# Substitutions in a minibinder against ribosomal protein uL29

The binder covers a helical surface of bacterial uL29, a protein of the large ribosomal subunit. Phenylalanines lie at the middle of this surface, bordered by arginine and glutamate side chains, with alanine and methionine toward one end. The 94-residue minibinder meets it with its first two helices and the loop between them. All structures here are modelled, and every effect on binding is a prediction drawn from them rather than a measurement.

Target sequence: MPHAKARAMREMTVDEIQARLAELREELFNLRFRNAMKQLDNPLKIRESRREMARLLTVLEEKAKAAKA

Starting binder sequence: SNPKLIVKYLSEYLTFLEETRGEYSYAEFAEIFKRMAKTQPPDGAEAALYTAKLAQKMADEGPEEVIKEAQELVKNAPNMSDEERLAAAKEVVN

This is the structural model for those sequences.
Amino acid sequence: MPHAKARAMREMTVDEIQARLAELREELFNLRFRNAMKQLDNPLKIRESRREMARLLTVLEEKAKAAKA
Amino acid sequence: SNPKLIVKYLSEYLTFLEETRGEYSYAEFAEIFKRMAKTQPPDGAEAALYTAKLAQKMADEGPEEVIKEAQELVKNAPNMSDEERLAAAKEVVN
Repeated sequence: MPHAKARAMREMTVDEIQARLAELREELFNLRFRNAMKQLDNPLKIRESRREMARLLTVLEEKAKAAKA
Repeated sequence: SNPKLIVKYLSEYLTFLEETRGEYSYAEFAEIFKRMAKTQPPDGAEAALYTAKLAQKMADEGPEEVIKEAQELVKNAPNMSDEERLAAAKEVVN
């Protein structure tokens, strides 16, 4: 599962990754704010969003290093 | 108008400023709360738009005095009527 998700992300362009990261930043804010307001049913969504962001940032860094090579 | 909800949004926004230190700019917060308002019922939309104005004031004027005023409002709100809460909230963003 982690391998399959990272493999799919590596097929994304830098622009696609950056667009997805922007979406996740706002989604994460909304989830955290709803959680603080006691309006979030499943706080595991916060963890899932953080994990997806972390994977995307790792892939983005890998692409940056490959481009320098 | 729901002044208690406005104060609740304000209190949680101040908490988020501490938790997210540097992750979002104040202008970004303003835009996010404006978008959030579009998906809220009327009282939540009011509270989100108020919070957007507060974040924009922090972006425009610097955050320090606005945070101080907002913290005082949150501190004093339990002793206020709803009319007093609303008037005080308007003063902070004025």

Each trial alters the working design, meaning the best variant so far, and is compared with it.

## The aromatic centre and its neighbours

Trial 1 combines K8F and F33I. Binder Lys8, in helix 1, rests against target Met37, while binder Phe33, in helix 2, meets target Phe29 and Phe33. Predicted affinity decreases. The variant has no reliable placement on the target, and the effect cannot be assigned to either substitution.

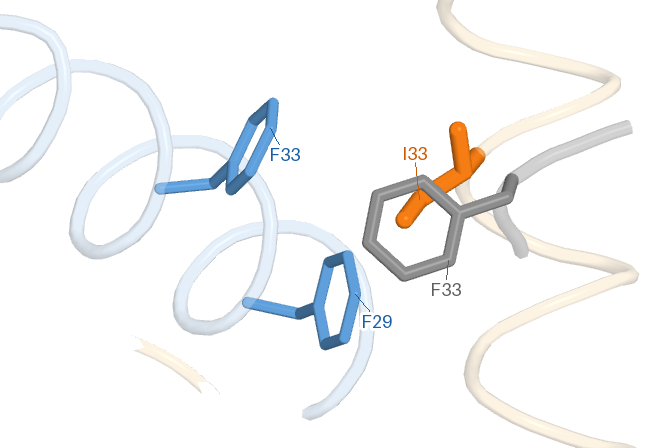
F33I beside target Phe29 and Phe33, with the old side chain in gray, the new one in orange and target residues in blue. These views use one predicted model apiece and draw its polar contacts as dashes; the text follows the consensus of the predictions, so the two can differ.

Trial 2 pairs E28L with F33W, replacing the helix 2 glutamate that forms a salt bridge with target Arg25 and the ring that meets the target phenylalanines. By the model, this variant is far less likely to bind. Its contacts are uncertain, but a lost charge pair and crowding by the larger indole could both contribute.

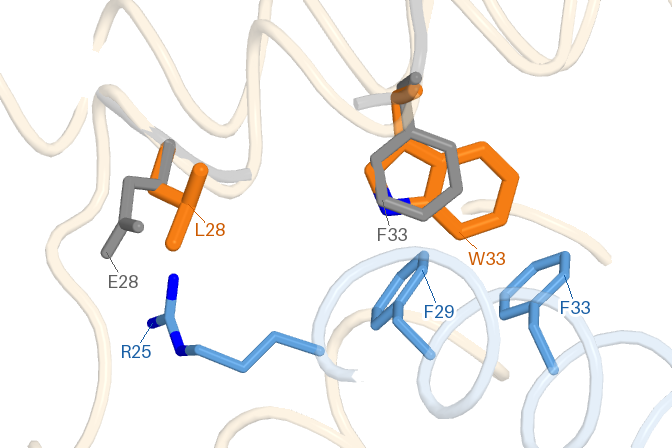
F33W and E28L, overlaid on the earlier design's pose, with target Arg25, Phe29 and Phe33.

In trial 3, Y24R replaces a loop tyrosine that lies against target Arg25 and Phe29 and hydrogen-bonds to the Arg25 backbone. The modelled interaction gets weaker. No dependable pose emerges, although a positive charge may be unwelcome so near target Arg25 and Arg32.

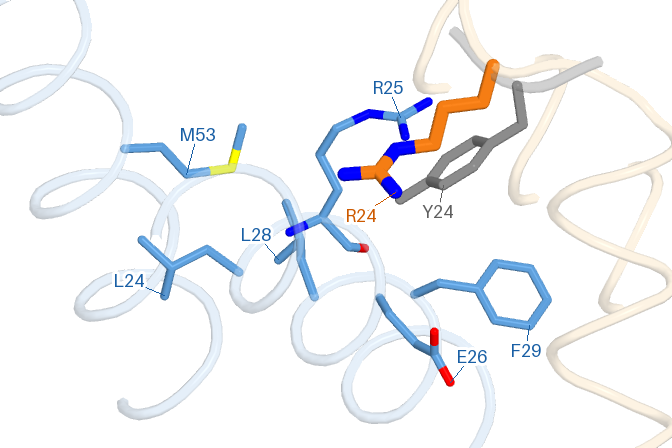
Y24R, overlaid on the earlier design's pose, with target residues including Arg25, Glu26 and Phe29.

Trial 4 makes F16L and F33V. Binder Phe16 reaches from helix 1 to target Phe29, Arg32, Phe33 and Ala36, and binder Phe33 shares its aromatic partners. The variant ranks worse and cannot be placed with confidence. Smaller aliphatic side chains may cover the target's rings less fully, though their separate effects are unresolved.

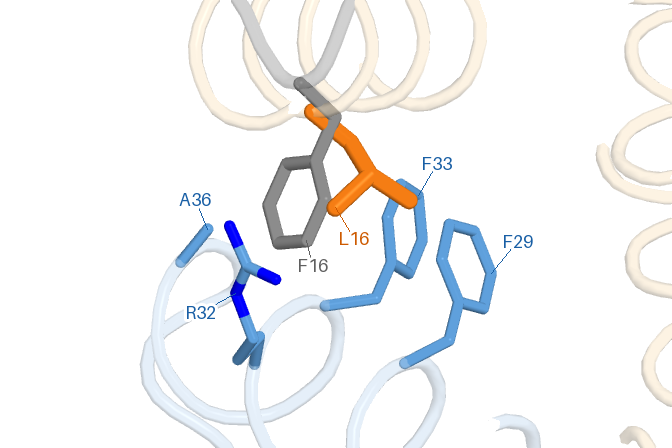
F16L, overlaid on the earlier design's pose, with target Phe29, Arg32, Phe33 and Ala36.

## The edge around target Arg25

Trial 5 introduces E28W at the binder's salt bridge to target Arg25. Predicted affinity is about the same, and the substitution is not kept. The tryptophan lies against target Glu26 and Phe29, and binder Thr39 gains a hydrogen bond to target Arg34, but binder Glu23 and Tyr24 lose their hydrogen bonds to Arg25. The gains plausibly offset the losses.

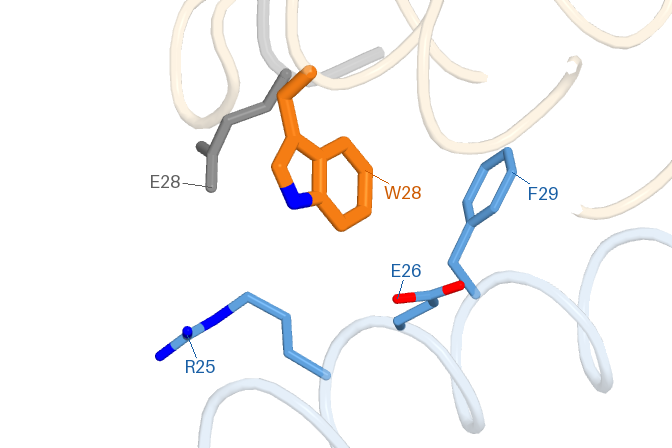
E28W with target Arg25, Glu26 and Phe29.

Trial 6 exchanges the same salt-bridging glutamate for methionine, E28M. The predicted effect is negative, and the bound arrangement is uncertain. A flexible, neutral side chain presumably gives up the attraction to target Arg25 without supplying the broad packing surface of tryptophan.

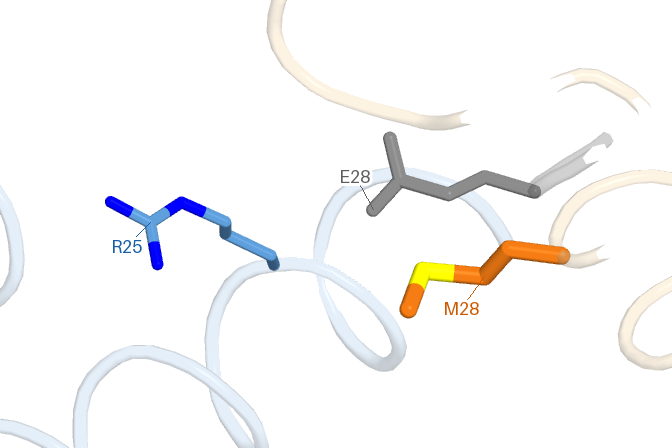
E28M with target Arg25.

With E28Y, trial 7 puts tyrosine in place of that partner of target Arg25. The design ranks worse. The new ring only grazes target Ala22 and Glu26, the binder loop loses its hydrogen bonds to Arg25, and binder Tyr24 no longer rests on that arginine. Tyrosine appears to incur the costs of tryptophan with little of the compensation.

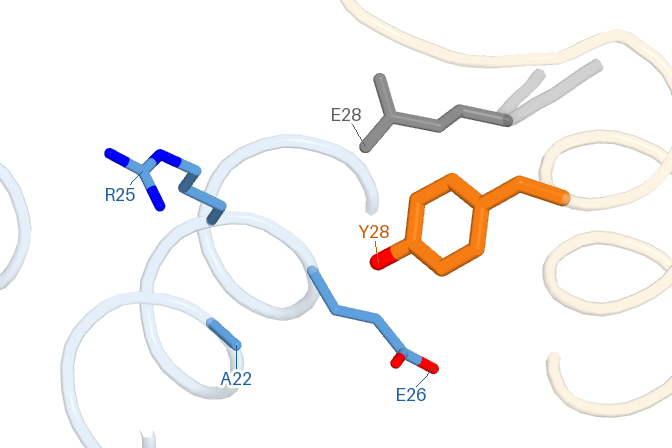
E28Y with target Ala22, Arg25 and Glu26.

Trial 8 tests Y24L, removing the loop ring that contacts target Phe29 and Arg25 and bonds to the latter's backbone. The modelled interaction is essentially unchanged, and tyrosine stays. Leucine makes no persistent contact with the target, binder Glu23 loses its backbone hydrogen bond to Arg25, and binder Met36 leaves target Phe29. The contacts do not explain why these losses are tolerated.

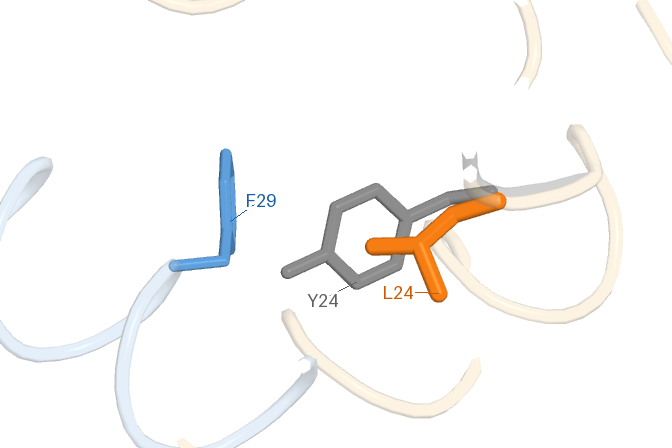
Y24L with target Phe29, the old binder overlaid on the new pose.

## The face from target Phe29 to Met37

Trial 9 makes F33L alone, at the binder ring that meets target Phe29 and Phe33. The variant is less likely to bind, by the model, so the starting sequence remains the working design. Although no trustworthy pose is available, this isolated substitution suggests that hydrophobic character is insufficient here and that the flat phenyl shape matters.

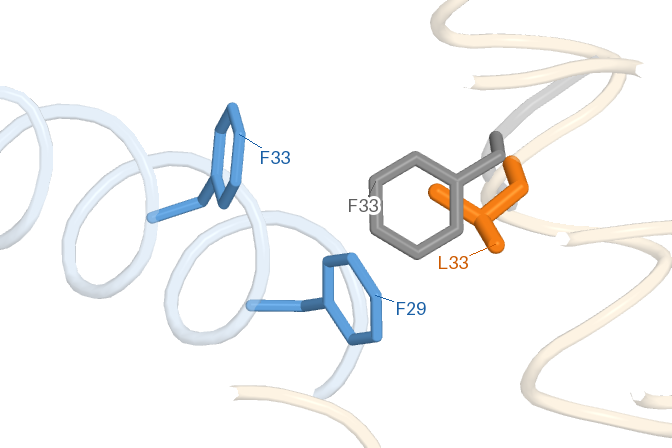
F33L with target Phe29 and Phe33.

In trial 10, E12G removes a helix 1 side chain that lies against target Phe33, Ala36 and Met37. Predicted affinity increases, and the variant becomes the working design. Glycine only brushes those residues, while binder Thr15 gains contact with Ala36. Binder Lys8 leaves Met37, and binder Tyr24 loses its hydrogen bond to the target Arg25 backbone. Removing a bulky, charged group from a nonpolar patch may let the helix sit more comfortably, outweighing the usual cost of glycine in a helix.

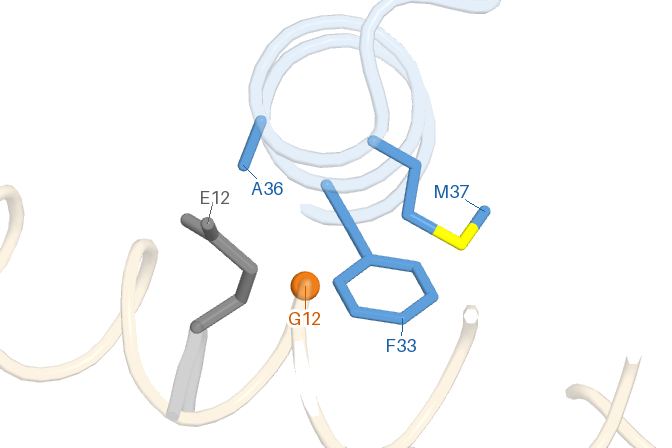
E12G with target Phe33, Ala36 and Met37.

Trial 11 makes I32L in helix 2, where the isoleucine now touches target Phe29. The modelled interaction gets stronger, and leucine is carried forward. It keeps the same partner, and binder Met36 gains contact with target Asn30. Leucine branches farther from the backbone and generally suits helices better, which may ease local packing.

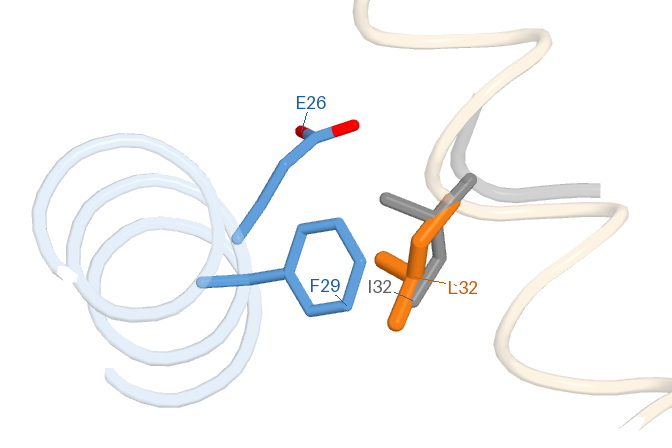
I32L with target Glu26 and Phe29.

Trial 12 combines K8S and F29S. In the working design, binder Lys8 contacts target Gln39, and binder Phe29 contacts target Phe29. The predicted effect is positive, and both serines are kept. Ser8 skims target Met37, while Ser29 still meets the target ring. Binder Thr20 gains contact with target Arg32, and binder Glu23 and Tyr24 regain hydrogen bonds to Arg25, although binder Phe16 leaves target Ala36. Reduced bulk may let the loop settle, but neither substitution can be credited alone.

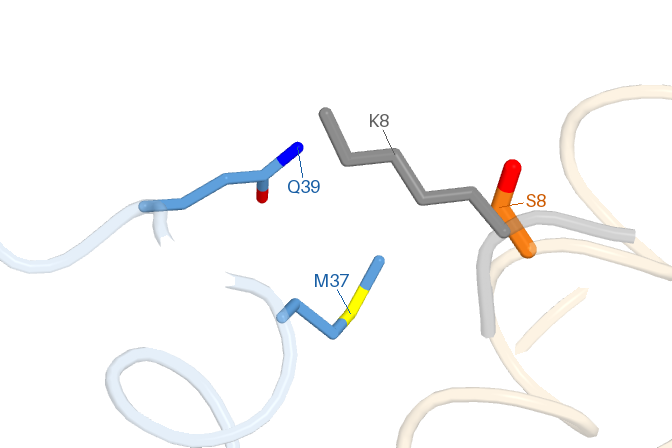
K8S with target Met37 and Gln39.

Trial 13 joins Y24A to F33Y. Binder Tyr24 now lies against target Arg25 and Phe29 and hydrogen-bonds to their backbones, while binder Phe33 meets the target phenylalanines. Predicted affinity decreases sharply, and the model finds no convincing pose. Alanine removes most of the loop side chain, and tyrosine may push a hydroxyl into a nonpolar cluster; either or both could be responsible.

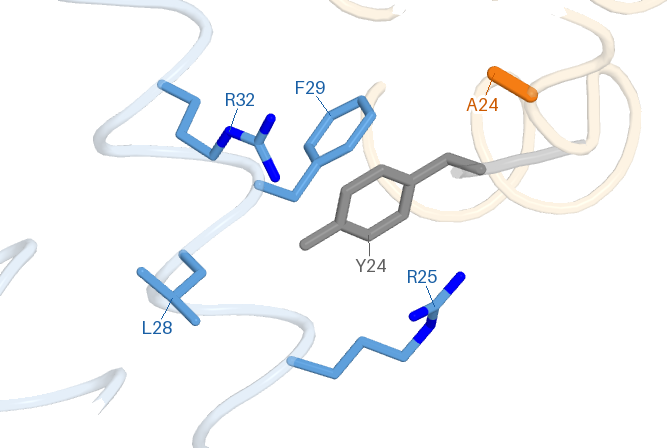
Y24A, overlaid on the earlier design's pose, with target Arg25, Leu28, Phe29 and Arg32.

In trial 14, M36N replaces a helix 2 methionine that spans target Phe29, Asn30 and Phe33. The variant ranks about level with the working design and is not adopted. Asparagine hydrogen-bonds to Asn30, and this polar contact may make up for the lost packing.

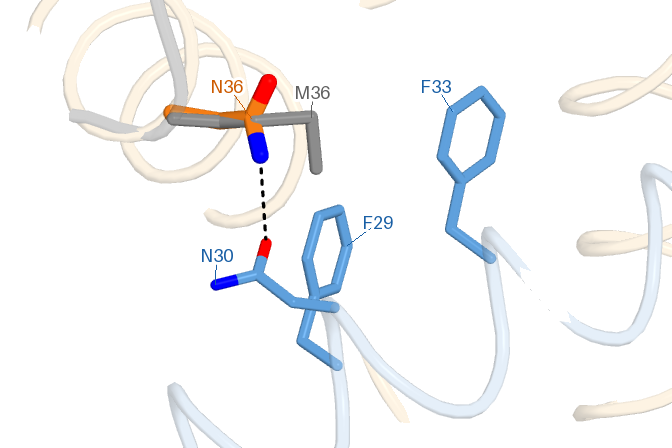
M36N with target Phe29, Asn30 and Phe33.

## The flanks at target Met37 and Glu26

Trial 15 makes G12M, where the binder glycine lightly touches target Phe33, Ala36 and Met37. The modelled interaction gets much weaker. Methionine presses against target Phe33 and Met37, and binder Tyr9 loses its contact with Met37. Since methionine is uncharged, the result suggests that length itself is a problem at this position, perhaps because it holds helix 1 away from the target.

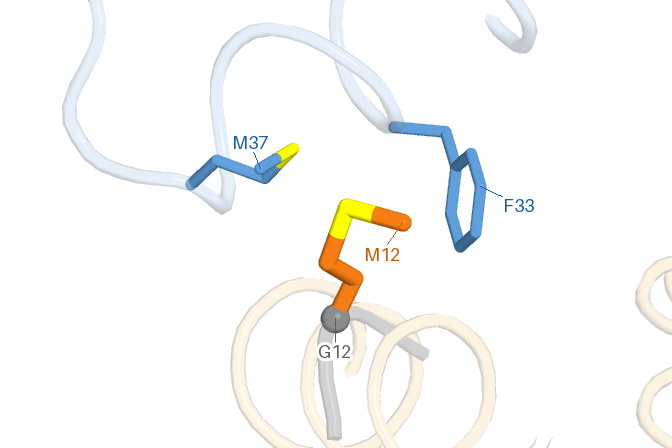
G12M with target Phe33 and Met37.

Trial 16 tests G12S at the same glycine, facing target Phe33, Ala36 and Met37. The predicted effect is neutral, and glycine remains. Serine makes fuller contact with these residues, apparently being small enough to fit where glutamate and methionine are less easily accommodated.

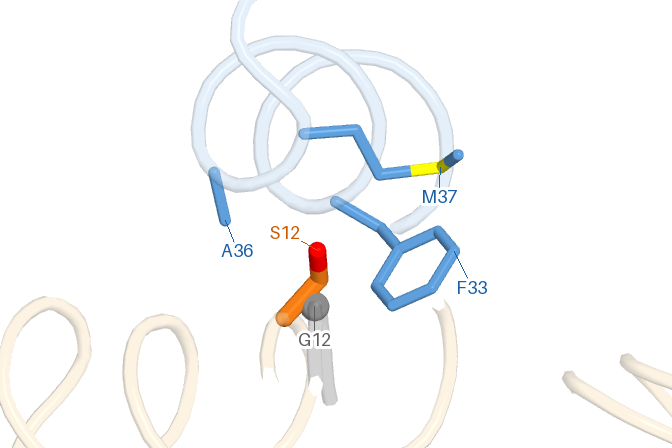
G12S with target Phe33, Ala36 and Met37.

Trial 17 applies S8L to the binder serine that skims target Met37. Predicted affinity shows little change, so serine is retained. Leucine does settle against Met37, which suggests that extra nonpolar contact at this edge contributes little.

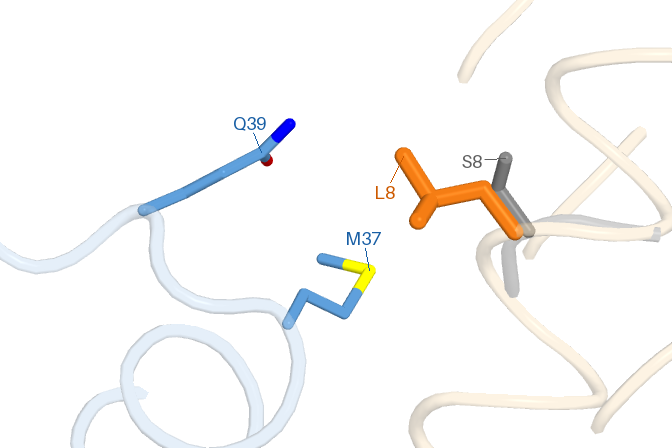
S8L with target Met37 and Gln39.

Trial 18 combines Y9H and R35K. Binder Tyr9, in helix 1, rests on target Phe33 and Met37, while binder Arg35, in helix 2, lies against target Glu26 and forms a salt bridge with it. By the model, the variant is about as likely to bind, and neither substitution is kept. Histidine and lysine preserve the respective contacts, probably because they still supply a ring and a positive charge.

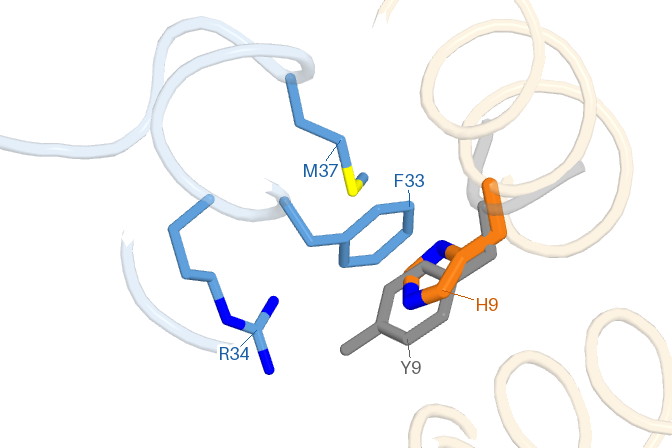
Y9H with target Phe33, Arg34 and Met37.

## The whole interface

The best design overall is the one from trial 12, carrying K8S, E12G, F29S and I32L. It ranks far better than the starting design, and its interface is predicted with confidence.

Final binder sequence: SNPKLIVSYLSGYLTFLEETRGEYSYAESAELFKRMAKTQPPDGAEAALYTAKLAQKMADEGPEEVIKEAQELVKNAPNMSDEERLAAAKEVVN

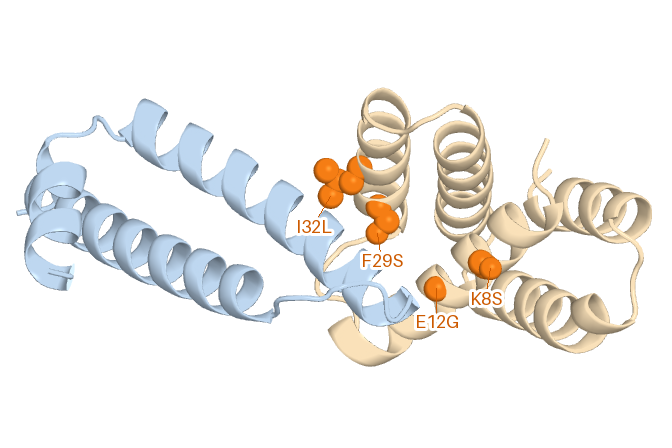
The final complex, with the target in pale blue, the binder in pale orange and side chains that differ from the start as orange spheres.

The predictions favor a binder that surrounds target Phe29 and Phe33 with well-fitted, largely nonpolar side chains, here binder Tyr9, Phe16, Tyr24, Leu32, Phe33 and Met36. Phenylalanine is preferred at binder position 33: every variant that replaces it ranks worse, although only leucine is tested alone. Binder Phe16 is similarly central, but its contribution is never isolated. Leucine is favored over isoleucine at position 32, and position 29 can be as small as serine, at least alongside K8S. At position 12, opposite target Phe33, Ala36 and Met37, the model prefers glycine or serine.

Around this centre, the favored design matches the target's charges, pairing binder Glu28 with target Arg25, binder Glu23 with target Arg32, and binder Arg35 with target Glu26. There is predicted latitude for leucine at binder position 8, asparagine at 36, and histidine at 9 together with lysine at 35. The predictions argue against a long side chain at position 12, arginine at 24, replacement of the phenyl ring at 33, and loss of the salt bridge at 28 without compensating contacts.